Side-chain replacements in a minibinder against a HicA family toxin

The target is a type II toxin-antitoxin system HicA family toxin from Pseudomonadota.

Target sequence: MLQRVFTTPTSASIAFSEIEALLAALGAEVSEREGSRMKFMLRGEEWHAHRPHPGKAAKKYQVEQVRELLNRLEIHP

Starting binder sequence: MELEEYIEKNKDKFSKEQLEALKTQFDYFQDVSEDPELHKQALKTKPFGLEKYSKEELEVFAKIFEEINPKAGKIFRELIKRLS

In silico complex, binder last:
Amino acid sequence: MLQRVFTTPTSASIAFSEIEALLAALGAEVSEREGSRMKFMLRGEEWHAHRPHPGKAAKKYQVEQVRELLNRLEIHP
Amino acid sequence: MELEEYIEKNKDKFSKEQLEALKTQFDYFQDVSEDPELHKQALKTKPFGLEKYSKEELEVFAKIFEEINPKAGKIFRELIKRLS
């Protein structure tokens, strides 16, 4: 999954749940808010996102946000 | 829907890369315009994926966003000022 997040052009086919699993496997703490709002905390970095309906892909901008988060943390495929 | 109609009428004016950027950035700023937490996150984060576009291209994006969603367009303009 890490390789898919870093693939260019940005994938439109990564399920949001796959991003959740990736971040959890990297040690992120996950908080759910009302209205499908989520907060991920990974090594002092926060990422806020809206979870789509189950099974839906993450928006391309969300994949790009995750890529930049991982870049800031020097986590690479 | 309105962005897709605009794109269909104007696709000859843009490269494929520009059209993809329009769609991606509009999705982002539309969500930001509707959610105070995403707006706060956007204010704390350097704008991403926009560094490669000229001021002229960003102004075109801003005008399109403002026409379709005035609130999203205003936020877009506010954030692109931080690129320079």

All structures and outcomes described here come from structure prediction rather than measurement, and real binding may differ.

When Y28H and D31P are applied to the starting binder, the first incumbent, binding should weaken greatly. In the binder's second helix, Tyr28 and Asp31 both rest against target Tyr61, and Asp31 also hydrogen-bonds to it and forms a salt bridge with target Lys59. The variant has no reliable modelled placement. Proline cannot supply these polar bonds and may distort the helix, although the two replacements cannot be judged separately.

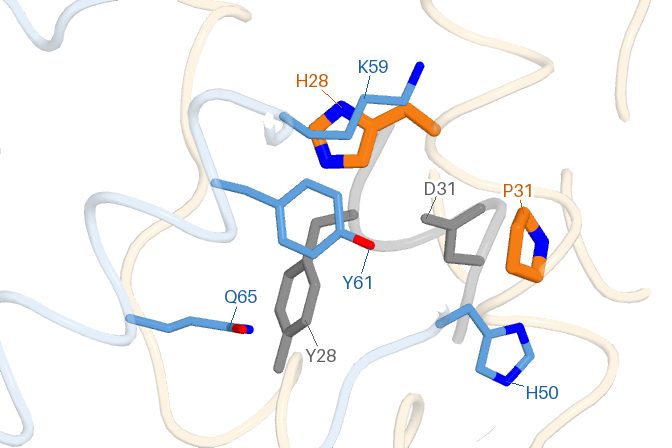
Binder replacements D31P and Y28H near target His50, Lys59, Tyr61 and Gln65, with old side chains in gray, new ones in orange and target residues in blue. Each close-up shows one of several predicted models, with close polar atoms joined by dashes; some don't hold up in repeat predictions, and the text doesn't count them.

The design carrying T24P and Y28I is predicted to bind less tightly than the incumbent. Binder Thr24 lies against target Lys60 and Tyr61, whereas Pro24 makes no lasting contact, and the salt bridge from binder Glu20 to Lys60 disappears. Ile28 still meets Tyr61. Proline may disturb this stretch of helix, but its effect is not isolated. Both replacements are discarded.

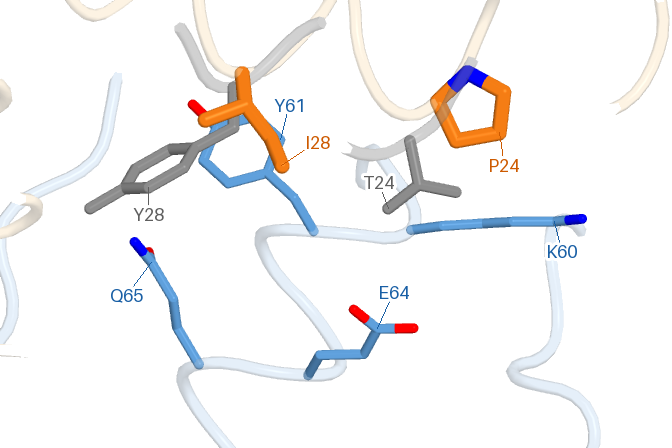
Binder replacements T24P and Y28I, with target Lys60, Tyr61, Glu64 and Gln65.

If T24L and Q41V are made, predicted binding stays about the same. Leu24 keeps the threonine's contacts and also reaches target Glu64. In the binder's third helix, Val41 still lies against target His48 but cannot make the hydrogen bond that Gln41 forms with its backbone. A gain may offset a loss, or neither may matter much. The incumbent stands.

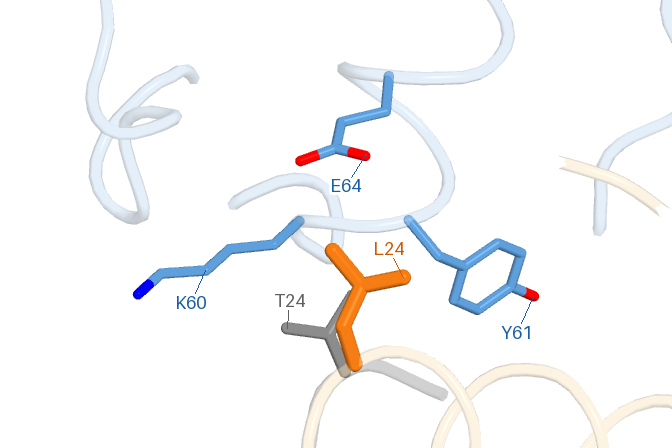
Binder replacement T24L, with target Lys60, Tyr61 and Glu64.

Following E37L, the complex is expected to be about equally stable. Glu37, in the binder's third helix, only grazes target His48, and leucine only grazes target Arg37. A hydrophobic side chain probably finds little to bury here, and it is not kept.

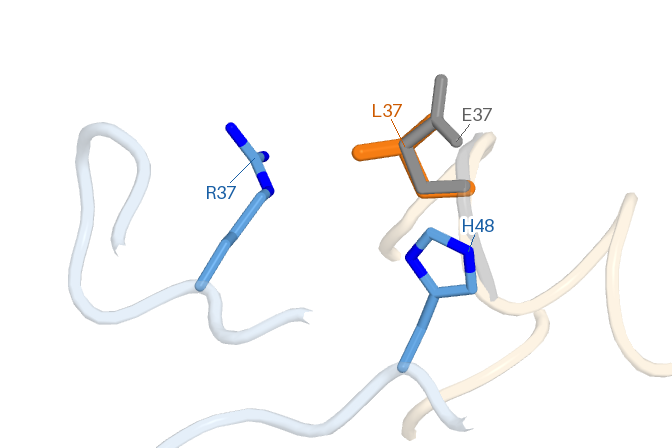
Binder replacement E37L, with target Arg37 and His48.

Q41H leaves the binder's modelled affinity essentially unchanged. Histidine gives up the hydrogen bond to the backbone of target His48 but lies against both that residue and target Glu46. The bond thus appears dispensable when other contact remains. The incumbent keeps Gln41.

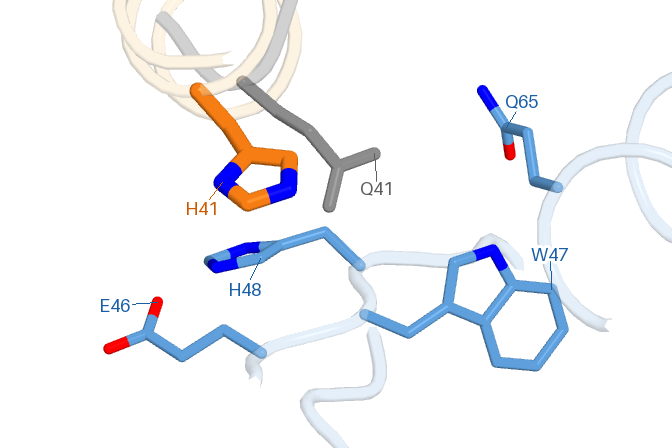
Binder replacement Q41H, with target Glu46, Trp47, His48 and Gln65.

When E37S is applied, binding should persist at about the same strength. Binder Ser37 brushes target Arg37 where the glutamate brushes His48. A small polar residue and a larger hydrophobic one fare alike, which suggests a peripheral position. The incumbent is unchanged.

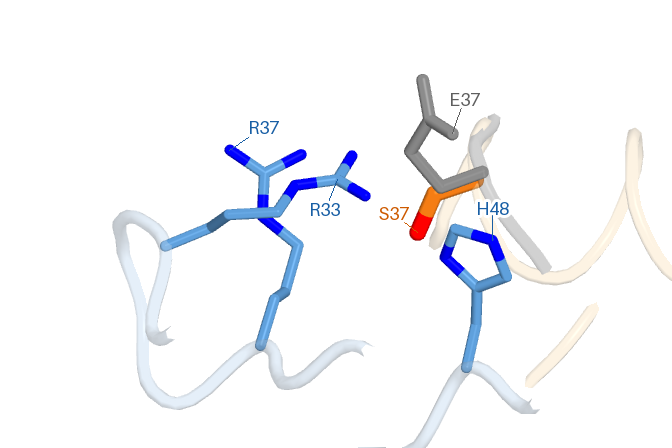
Binder replacement E37S, with target Arg33, Arg37 and His48.

The design carrying E20V and Y28K is predicted to bind more tightly and becomes the incumbent. Val20 trades the salt bridge with target Lys60 for a glancing contact, while Lys28, like the tyrosine, lies against target Tyr61. Binder Phe48 also loses its packing against target Glu64 and Gln65. Lysine's long aliphatic stem can suit an aromatic neighbour, but the contacts do not explain the gain, and neither replacement can be credited alone.

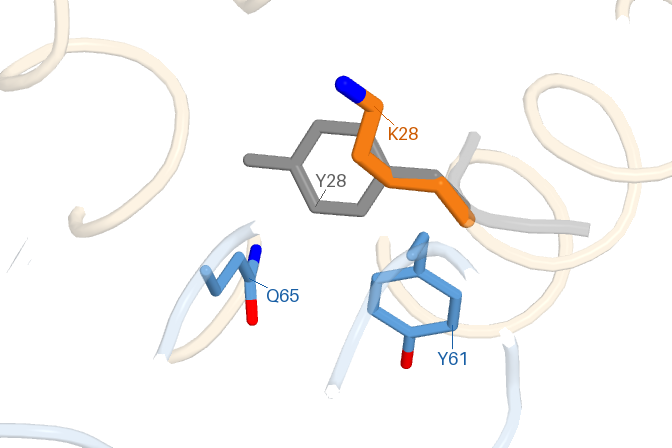
Binder replacement Y28K, with target Tyr61 and Gln65.

If F48G is made, predicted binding holds roughly level. This binder loop residue has no persistent target contact in the incumbent, and glycine only skims target Glu68. The ring seems to contribute little at this stage, but removing it gains nothing, and Phe48 stays.

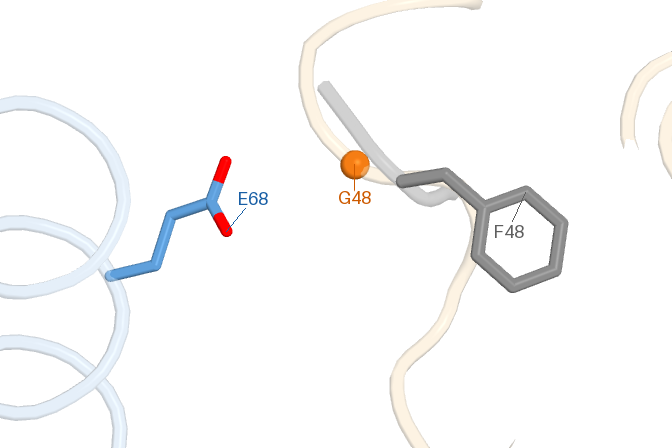
Binder replacement F48G near target Glu68, with the old binder laid onto the new pose.

Following D31S, the complex is expected to be far less stable. Serine is shorter than binder Asp31 and uncharged, so it cannot form the salt bridge with target Lys59 and may not reach Tyr61. The variant cannot be placed with confidence and is dropped. This single replacement points to the aspartate as an anchor.

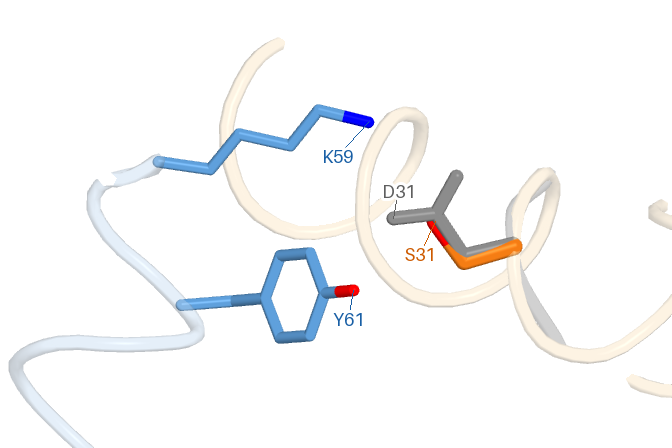
Binder replacement D31S near target Lys59 and Tyr61, with the variant laid onto the earlier design's pose.

Q41E renders the binder far weaker in the prediction, leaving no dependable binding mode. Glutamate matches the size of binder Gln41 but lacks an amide to donate a hydrogen bond to the backbone of target His48. Since histidine is tolerated without that bond, as is valine alongside T24L, the likelier problem is negative charge near target Glu46 and the backbone carbonyls. Gln41 is retained.

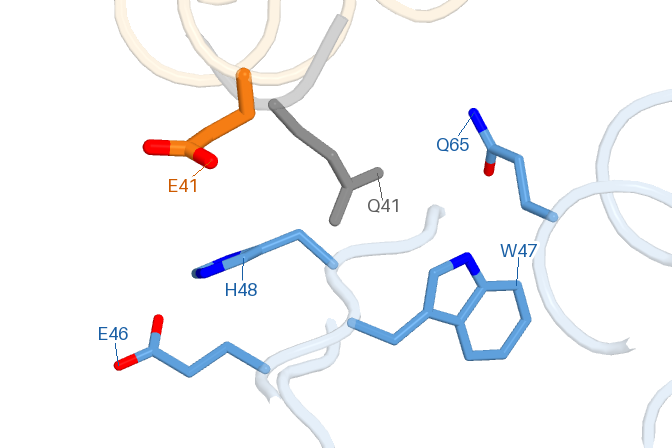
Binder replacement Q41E near target Glu46, Trp47, His48 and Gln65, with the variant laid onto the earlier design's pose.

When K52R and F65I are applied, binding should weaken greatly. Neither Lys52, in a binder loop, nor Phe65, in its fourth helix, touches the target consistently in the incumbent, so contacts do not explain why the variant's placement becomes uncertain. The smaller isoleucine might unsettle the binder's own packing, but either replacement could be responsible. Neither is kept.

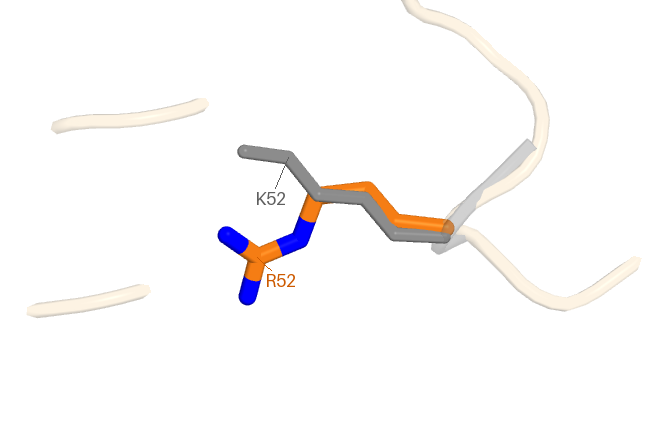
Binder replacement K52R, with the variant laid onto the earlier design's pose and no target residue close enough to draw.

The D35Q design is predicted to bind far less tightly than the incumbent. From the loop after the binder's second helix, Asp35 forms a salt bridge with target Arg37, and it hydrogen-bonds to and rests against target His50. Glutamine is longer and neutral, and no convincing complex is modelled. This site probably needs the charge, the short reach or both, and Asp35 stays.

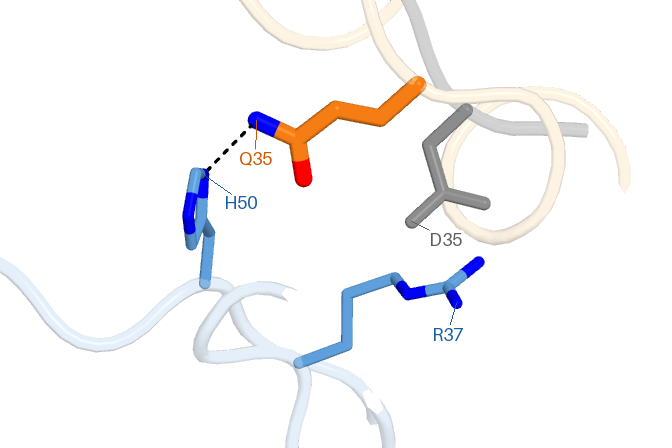
Binder replacement D35Q, with target Arg37 and His50.

If D27E is made, predicted binding goes up, and this design becomes the incumbent. Both side chains lie against target Tyr61 from the binder's second helix, so no new contact accounts for the gain. Glutamate keeps the charge while adding reach and a greater preference for helix, either of which could help.

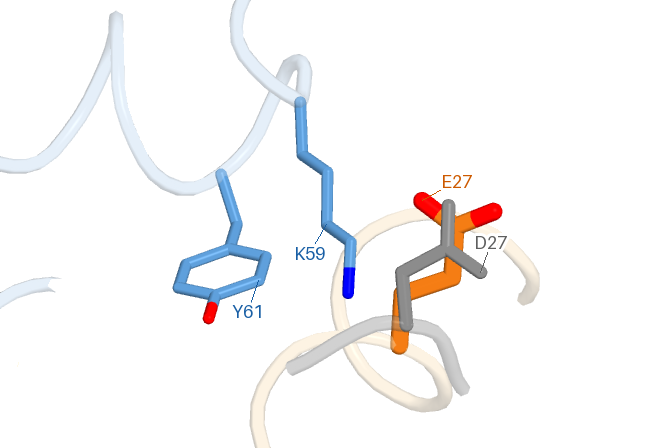
Binder replacement D27E, with target Lys59 and Tyr61.

Following D31E and Q41E, the complex is expected to be far less stable, and its arrangement becomes unreliable. A longer acid at binder position 31 might misalign the bonds to target Lys59 and Tyr61. However, Q41E, beside target His48, causes a large loss by itself, so little can be concluded about Glu31. Both are discarded.

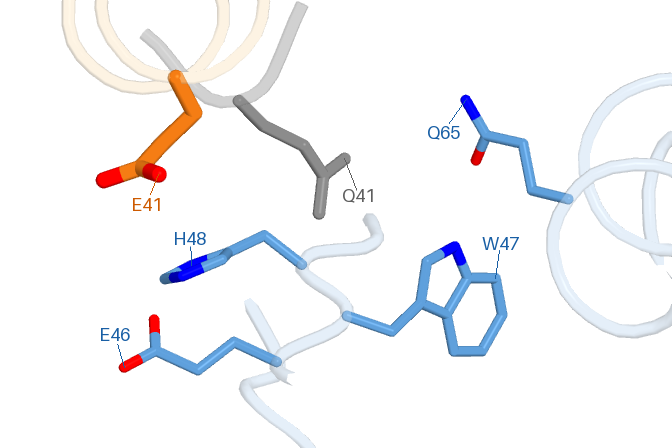
Binder replacement Q41E near target Glu46, Trp47, His48 and Gln65, with the variant laid onto the earlier design's pose.

K46F raises the binder's modelled affinity and is carried forward in the new incumbent. Neither lysine nor phenylalanine at this loop position makes sustained contact with the target. The benefit is presumably indirect, perhaps because the ring steadies the loop.

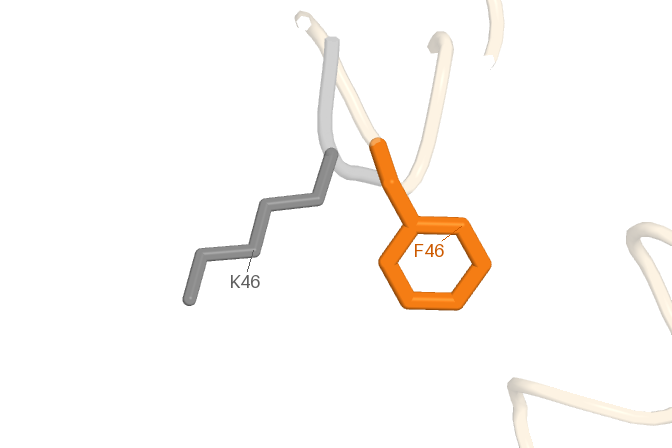
Binder replacement K46F, with no target residue close enough to draw.

When F48Y is applied, binding should weaken. In the current incumbent, binder Phe48 lightly touches target Gln65 and Glu68, while tyrosine grazes only Gln65. Such a small difference hardly explains the loss, particularly as glycine is tolerated in an earlier design. The added hydroxyl may be awkward to accommodate, and Phe48 remains.

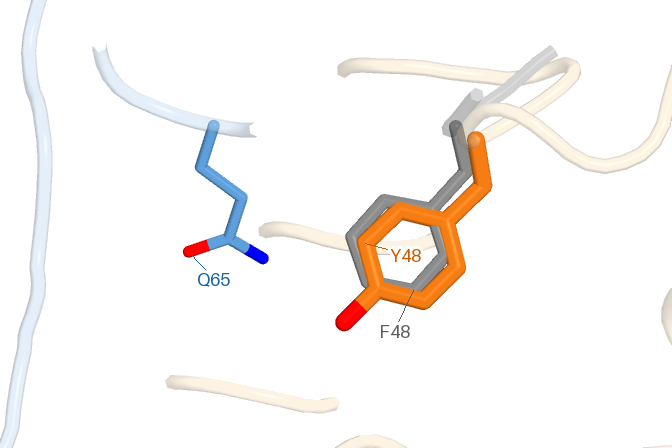
Binder replacement F48Y, with target Gln65.

The design carrying K28Y and K52I is predicted to bind far less tightly than the incumbent. Tyr28 lies against target Tyr61 as the lysine does, and binder Phe48 regains its packing against target Glu64 and Gln65. Binder Lys52, however, now forms a salt bridge with Glu64 in the incumbent, and isoleucine makes no stable contact in its place. Losing that bridge is a plausible cause, although the return to tyrosine may contribute. Neither replacement is kept.

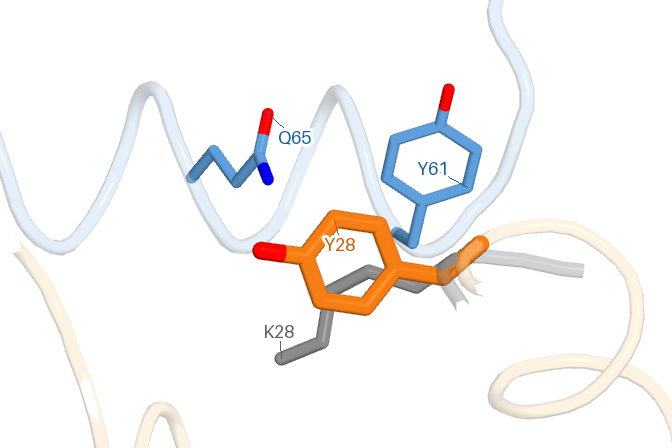
Binder replacement K28Y, with target Tyr61 and Gln65.

The best design overall carries E20V, D27E, Y28K and K46F. Its interface is modelled with confidence, and it is predicted to bind far better than the starting binder.

Final binder sequence: MELEEYIEKNKDKFSKEQLVALKTQFEKFQDVSEDPELHKQALKTFPFGLEKYSKEELEVFAKIFEEINPKAGKIFRELIKRLS

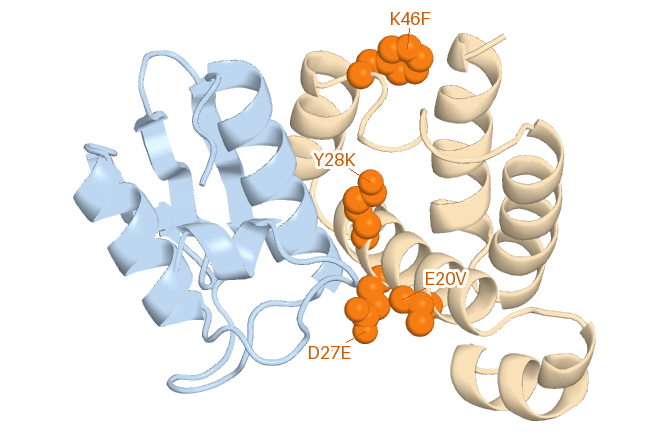
The whole final complex, with the target in pale blue, the binder in pale orange and side chains that differ from the start as orange spheres.

Against this target, the predictions favor two aspartate anchors on the binder: Asp31 for target Lys59 and Tyr61, and Asp35 for target Arg37 and His50. They favor an intact second helix that surrounds Tyr61 with side chains able to lie against it, here Thr24, Glu27 and Lys28. Target His48 and His50 are covered by the binder's hydrophobic Leu38, which is never varied, while position 41, beside His48, suits a neutral residue such as glutamine or histidine. Binder Lys52 supplies a positive partner for target Glu64, and phenylalanine is preferred to lysine at binder position 46 despite its lack of direct contact. Binder position 37 is permissive, and the salt bridge from position 20 appears expendable.

The predictions disfavor neutral substitutes for either aspartate, glutamate at binder position 41 and tyrosine at position 48. On the evidence of paired replacements only, they also argue against proline in the second helix and against changing Lys52 or Phe65.